How do you get a small protein to hold on to a surface made mostly of grease? This site is a set of helices lined with leucines, isoleucines and aromatic rings, with a few serines among them and a pair of arginines at one end. Nonpolar surface offers plenty to bury, but little to tell a partner which way to sit.

The target is a DUF423 domain-containing protein from Chloroflexota: MTIQTLVERAPETEHRWEQAHKWIALGAVFGLSGVATGAAGAHLLESHLAADSLDTLETAVRFQMYHALALLVVGALSGTWGHRSLNLIGWLFTAGILLFSGSLYLLSFTDVGAFGAVAPIGGLAFISGWGSLLIAAFRK

We start from a helical minibinder of 81 residues: QVQEEVDELERLVDEYADGGEVALILTALLIAQRIYANEAIELAREVEEDGDEDAEAELRFVLSFFNANRARARAVVEARQ

Every structure and binding effect here is inferred by computation, not observed. The binder meets the target with its second and third helices. Each mutant is built on the best design so far, which I'll call the working design, and is compared with it.

The first mutant is A57->L/R70->N, and the predicted complex is more stable. On helix 3, A57 has no lasting contact, whereas leucine reaches the target's I135 and R139. Position 70 stays out of the interface. The added packing is the likelier cause, though the edits come together, and both enter the working design.

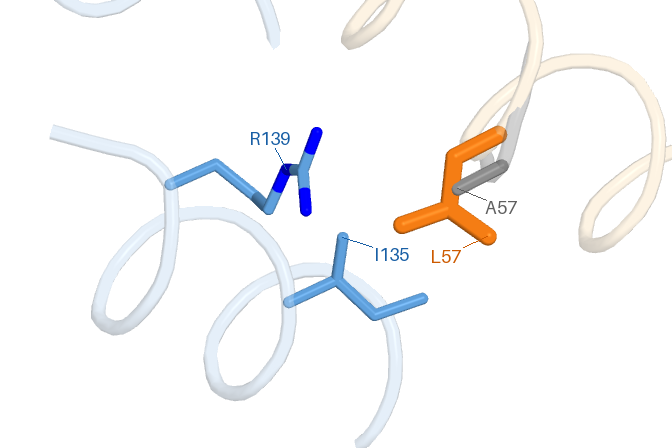
A57->L beside target I135 and R139, with the old side chain gray, the new one orange and the target's residues blue. Each close-up shows one of several predicted models, with close polar atoms joined by dashes; the discussion ignores those that don't recur across predictions.

Next we evaluate I25->K/Y36->F, which badly hurts predicted binding. On helix 2, I25 lies against target A117, while Y36 touches target L92 and hydrogen-bonds to S128. The mutant cannot be placed reliably. A charge on nonpolar surface could be responsible, as could the missing hydroxyl.

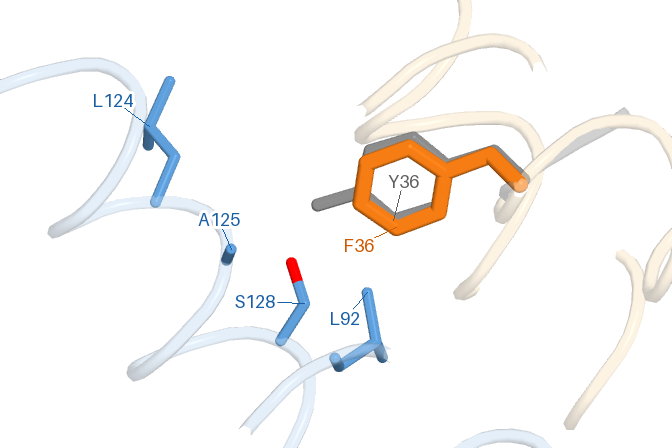
Y36->F among target L92, L124, A125 and S128.

For L29->A/R72->K, the model returns greatly impaired binding. Alanine only grazes target I121, where leucine made proper contact, and lysine drops arginine's hydrogen bond to the backbone of target A117. The binder's Y36 also loses its packing against target S128, so shortening these side chains may loosen the wider fit.

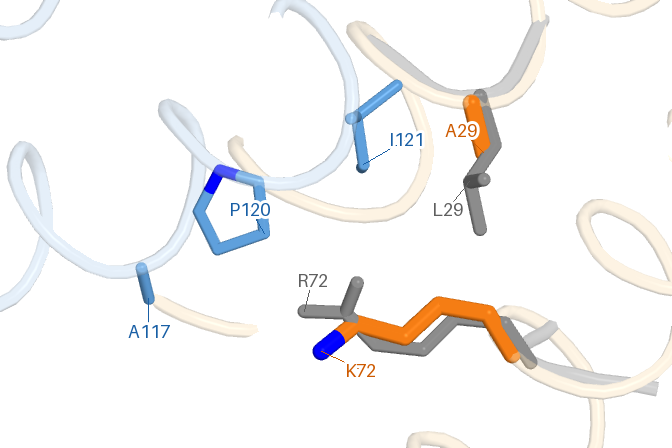
R72->K and L29->A near target A117, P120 and I121.

Following L29->F/F65->Q, the modelled complex is far less stable, with no dependable arrangement. In the working design, F65 on helix 3 covers target L124, I127 and S128. Glutamine is probably too polar for that patch, and a ring at binder position 29 may crowd target I121.

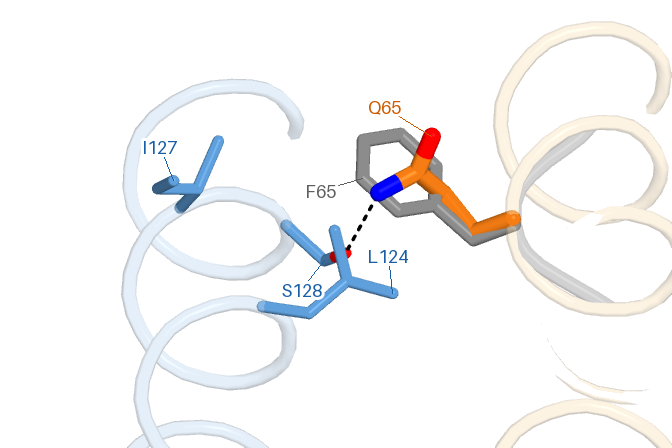
F65->Q against target L124, I127 and S128.

We then assess F65->P/R72->L, which severely hurts computed binding and leaves the binder's placement uncertain. Proline removes the ring and tends to break a helix, while leucine's side chain cannot hydrogen-bond to target A117. Either might be enough.

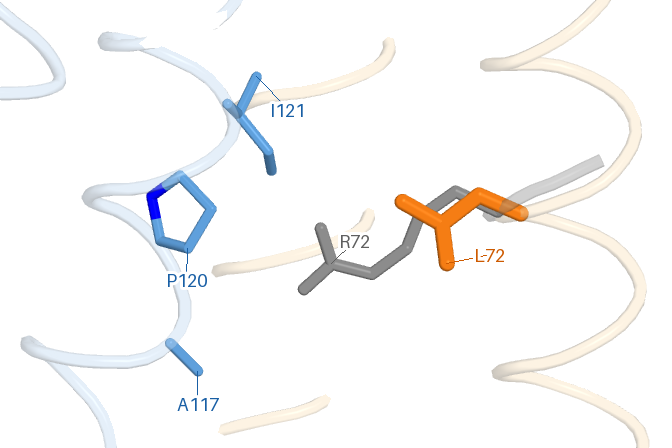
R72->L, overlaid on the working design's pose, near target A117, P120 and I121.

The prediction for A28->I/E53->D is much weaker binding, without a trustworthy structure. The binder's A28 nestles against target V118 and I121, whereas its E53 has no regular partner. I suspect that a branched side chain won't fit where the methyl group sits.

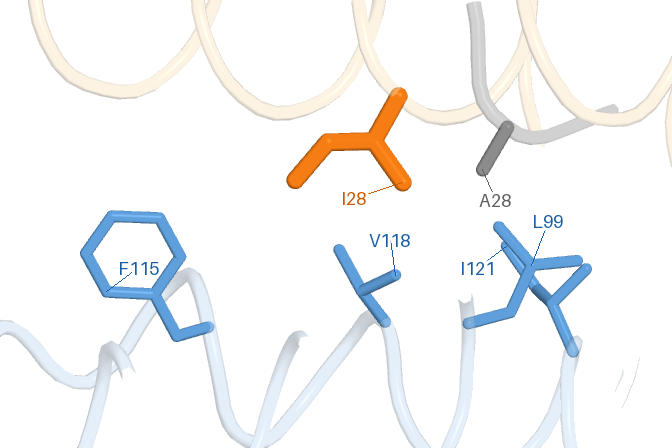
A28->I among target L99, F115, V118 and I121.

With Q33->N/D54->E, the complex is predicted to be more stable. Position 33 makes no sustained contact either way. At the start of helix 3, glutamate keeps aspartate's packing and salt bridge with target R139, and the binder's E46 gains packing against target R84. Perhaps the longer acid lets this charged end settle better. We carry both edits forward.

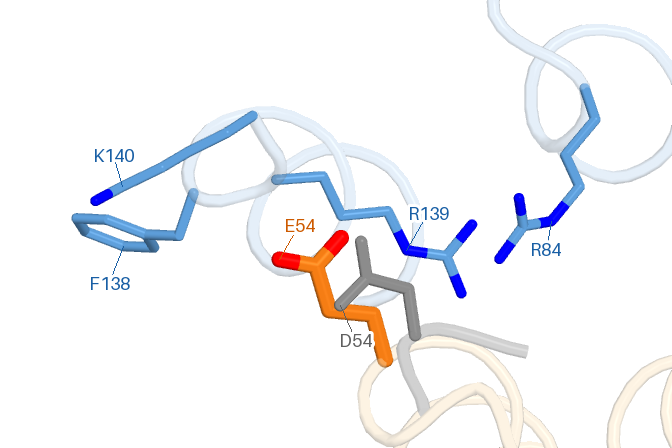
D54->E beside target R84, F138, R139 and K140.

Evaluating L29->H/A55->K, we find that it hurts predicted binding heavily, and no clear binding mode emerges. Histidine puts a polar ring where leucine meets target I121. The binder's A55 just brushes target R84, so a lysine there may be repelled.

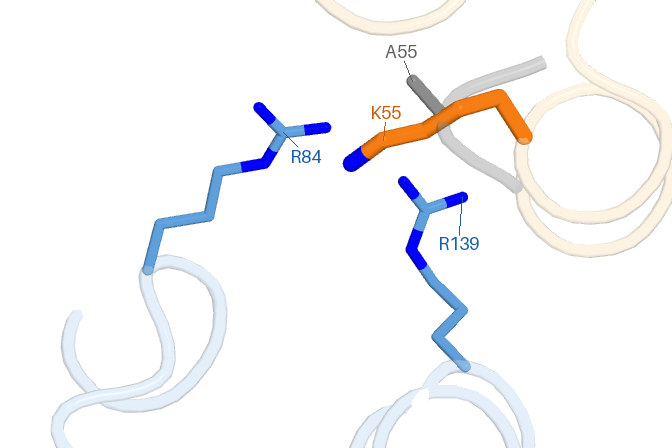
A55->K near target R84 and R139.

For E39->I/E54->D, the model reports impaired binding. Isoleucine keeps the contact with target L88 and adds L92, and the restored aspartate still pairs with target R139, adding a backbone hydrogen bond. But binder I35 loses target W91 and L92, and binder A28 loses target I121. The local gains seem to cost packing along helix 2.

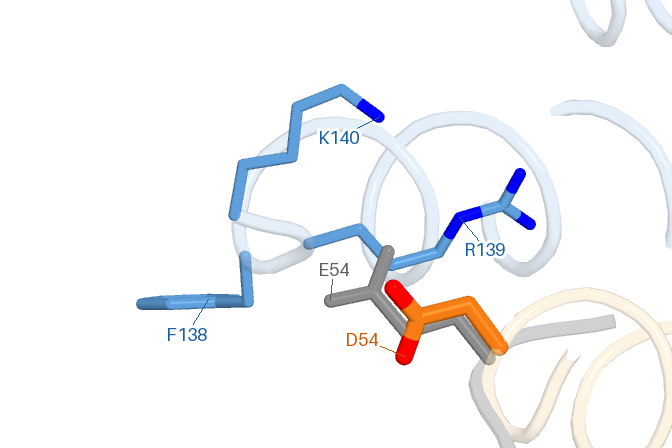
E54->D beside target F138, R139 and K140.

After Y36->V/A55->E, the computed complex is much less stable. Valine touches target W91 and L92 but gives up the hydrogen bond to S128. The new glutamate forms salt bridges with target R84 and R139. Contacts shift along helix 2, which picks up target N87 and A95 while binder A28, I31 and I35 lose target I121, L99 and L92, respectively. Extra salt bridges apparently cannot make up for that rearrangement.

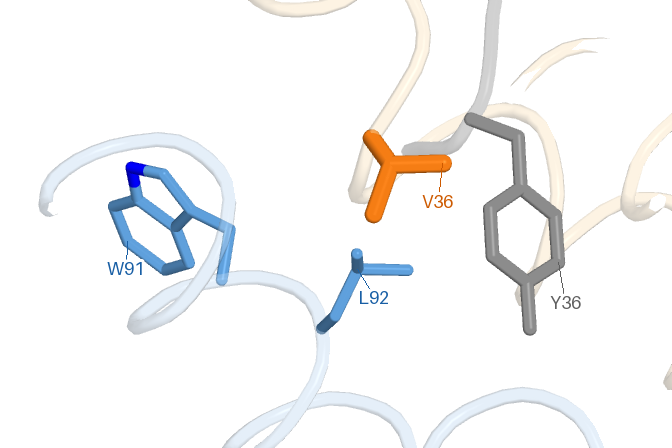
Y36->V by target W91 and L92, with the earlier binder overlaid on the new pose.

Now we test V13->I/F65->Q, which sharply hurts modelled binding and yields no credible placement. V13 sits on helix 1, without a steady hold on the target. Suspicion therefore falls on losing the ring over target L124 and I127, especially as the other mutant with this glutamate fares similarly.

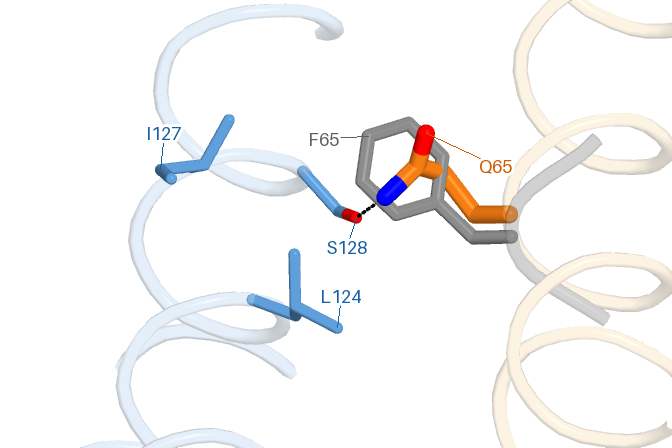
F65->Q facing target L124, I127 and S128.

The model's answer for A55->R/R72->L is severely impaired binding, with the geometry unresolved. Arginine brings positive charge close to target R84. The binder's R72 by now only skims target A117 and I121, so its contacts say little about what leucine costs.

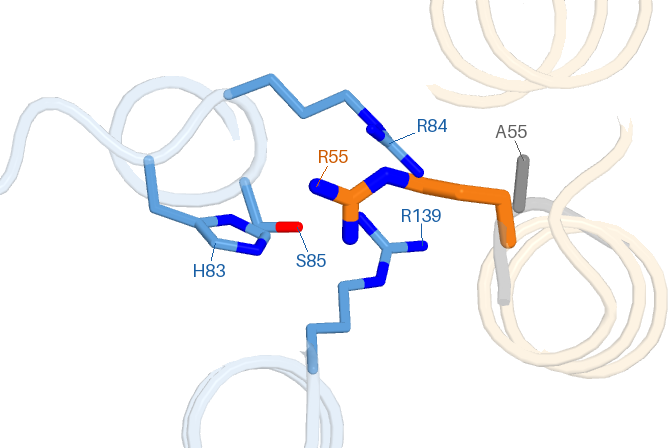
A55->R, overlaid on the working design's pose, near target H83, R84, S85 and R139.

Following E54->K/E58->F, we expect a far less stable complex, and get no reliable structure. Lysine reverses the charge that pairs with target R139, and phenylalanine cannot keep glutamate's hydrogen bond to target S85. Both plausibly mismatch this positive, polar corner.

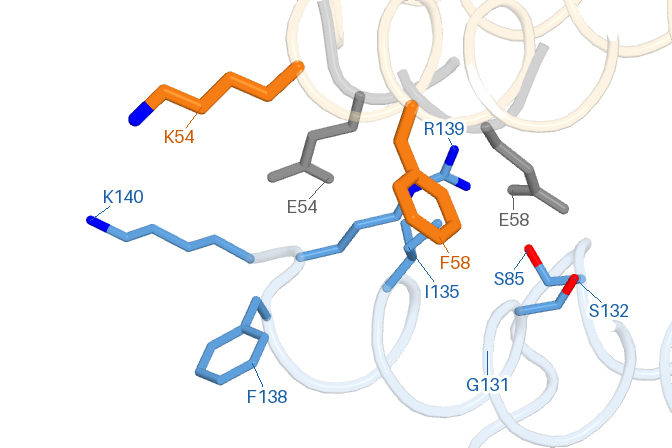
E58->F and E54->K, overlaid on the working design's pose, near target S85, I135 and R139.

We evaluate Y36->E/L57->N, and it greatly hurts predicted binding. Tyrosine rests on target L92 and S128, and leucine on target I135. The new contacts can't be assigned, but burying an acid and an amide there would probably cost them their water for little return.

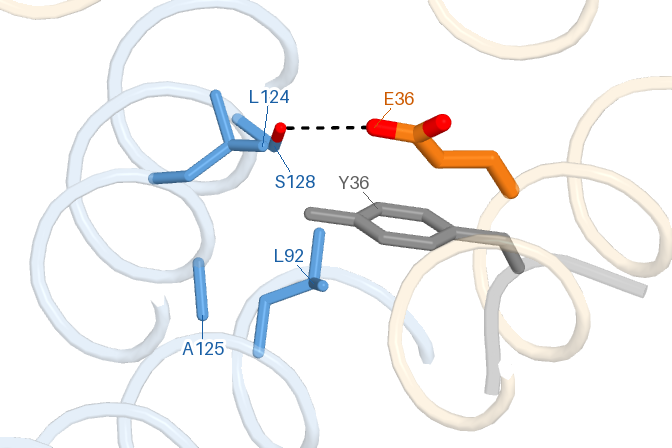
Y36->E among target L92, L124, A125 and S128.

For A32->I/I35->Y, the calculation gives much poorer binding and no settled pose. On helix 2, A32 lightly touches target I121, and I35 sits against target W91 and L92. Both edits add bulk, which may prop the helix away from the surface.

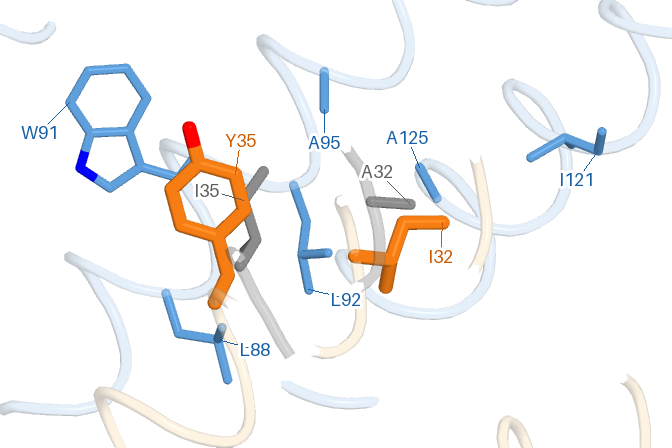
I35->Y and A32->I near target W91, L92, A95 and I121.

With Y36->V/F65->Y, the predicted complex is far less stable and its arrangement doubtful. Valine again removes the hydrogen bond to target S128, while tyrosine brings a hydroxyl toward target L124 and I127. Since valine also appears in an earlier large loss, we can't say that the tyrosine is harmful itself.

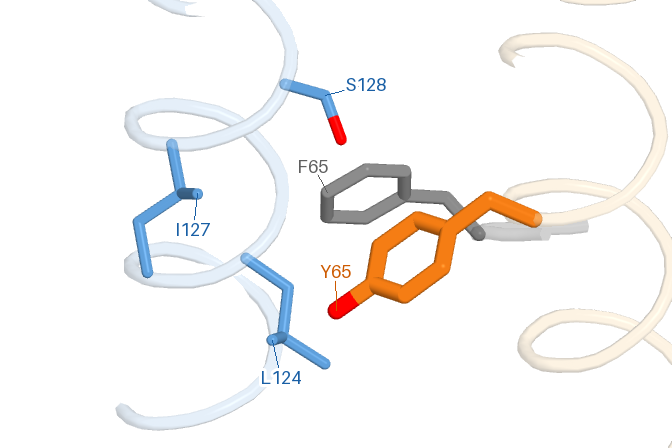
F65->Y against target L124, I127 and S128.

Put to the same test, E54->I/E58->M strongly hurts computed binding. There is no convincing pose to inspect, but these nonpolar side chains cannot replace the salt bridge to target R139 or the hydrogen bond to target S85. This suggests that the acids do more than keep positive charge away.

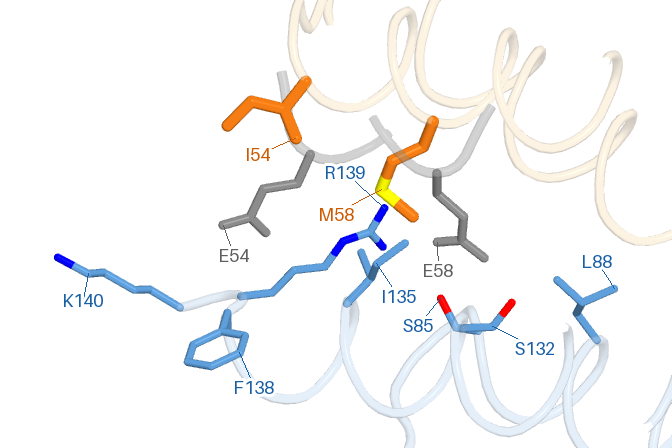
E58->M and E54->I, overlaid on the working design's pose, near target S85, L88, I135 and R139.

For E39->A/A68->I, the model predicts improved binding. Alanine keeps glutamate's contact with target L88, and isoleucine on helix 3 just reaches target L124, where alanine had no stable contact. Binder E46 loses its packing against target R84. These small changes don't clearly explain the gain, though removing a charge beside a leucine may help. Both edits are kept.

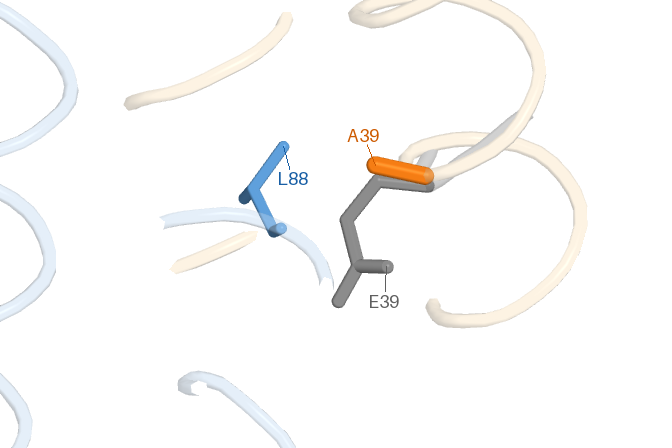
E39->A beside target L88.

That gives us the best design overall, A57->L/R70->N/Q33->N/D54->E/E39->A/A68->I, predicted to bind far better than the start, with a confidently modelled interface.

Here is its sequence: QVQEEVDELERLVDEYADGGEVALILTALLIANRIYANAAIELAREVEEDGDEEAELELRFVLSFFNINNARARAVVEARQ

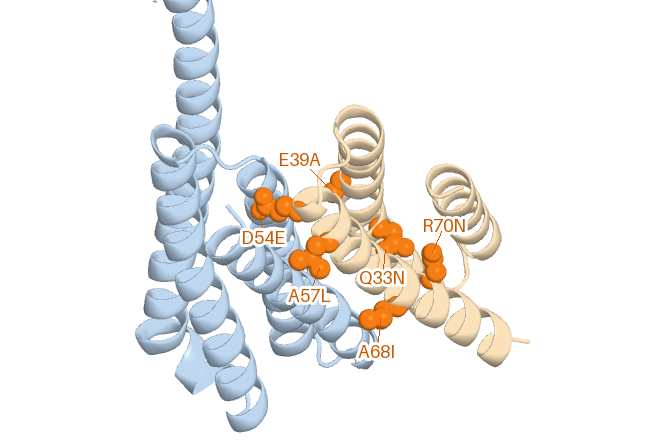
The final complex, with the target pale blue, the binder pale orange and side chains that differ from the start as orange spheres.

So what does this target want? The predictions favor a closely fitted nonpolar face. On binder helix 2, that means aliphatic side chains at 24, 25, 29, 31 and 35, small ones at 28, 32 and 39, and tyrosine at 36 to hydrogen-bond with target S128. On helix 3, it means phenylalanines at 61 and 65, flanked by leucine at 57 and isoleucine at 68, with R72 reaching the target's backbone. Around target R84, S85 and R139, the favored design has acids at binder positions 46, 52, 54 and 58, with glutamate apparently preferred at 54.

The predictions argue against polar groups in the nonpolar face, extra bulk where helix 2 lies close, and lost acids or added positive charge near the target's arginines. Because the edits come in pairs, and some of these positions are never varied, each single preference remains an inference.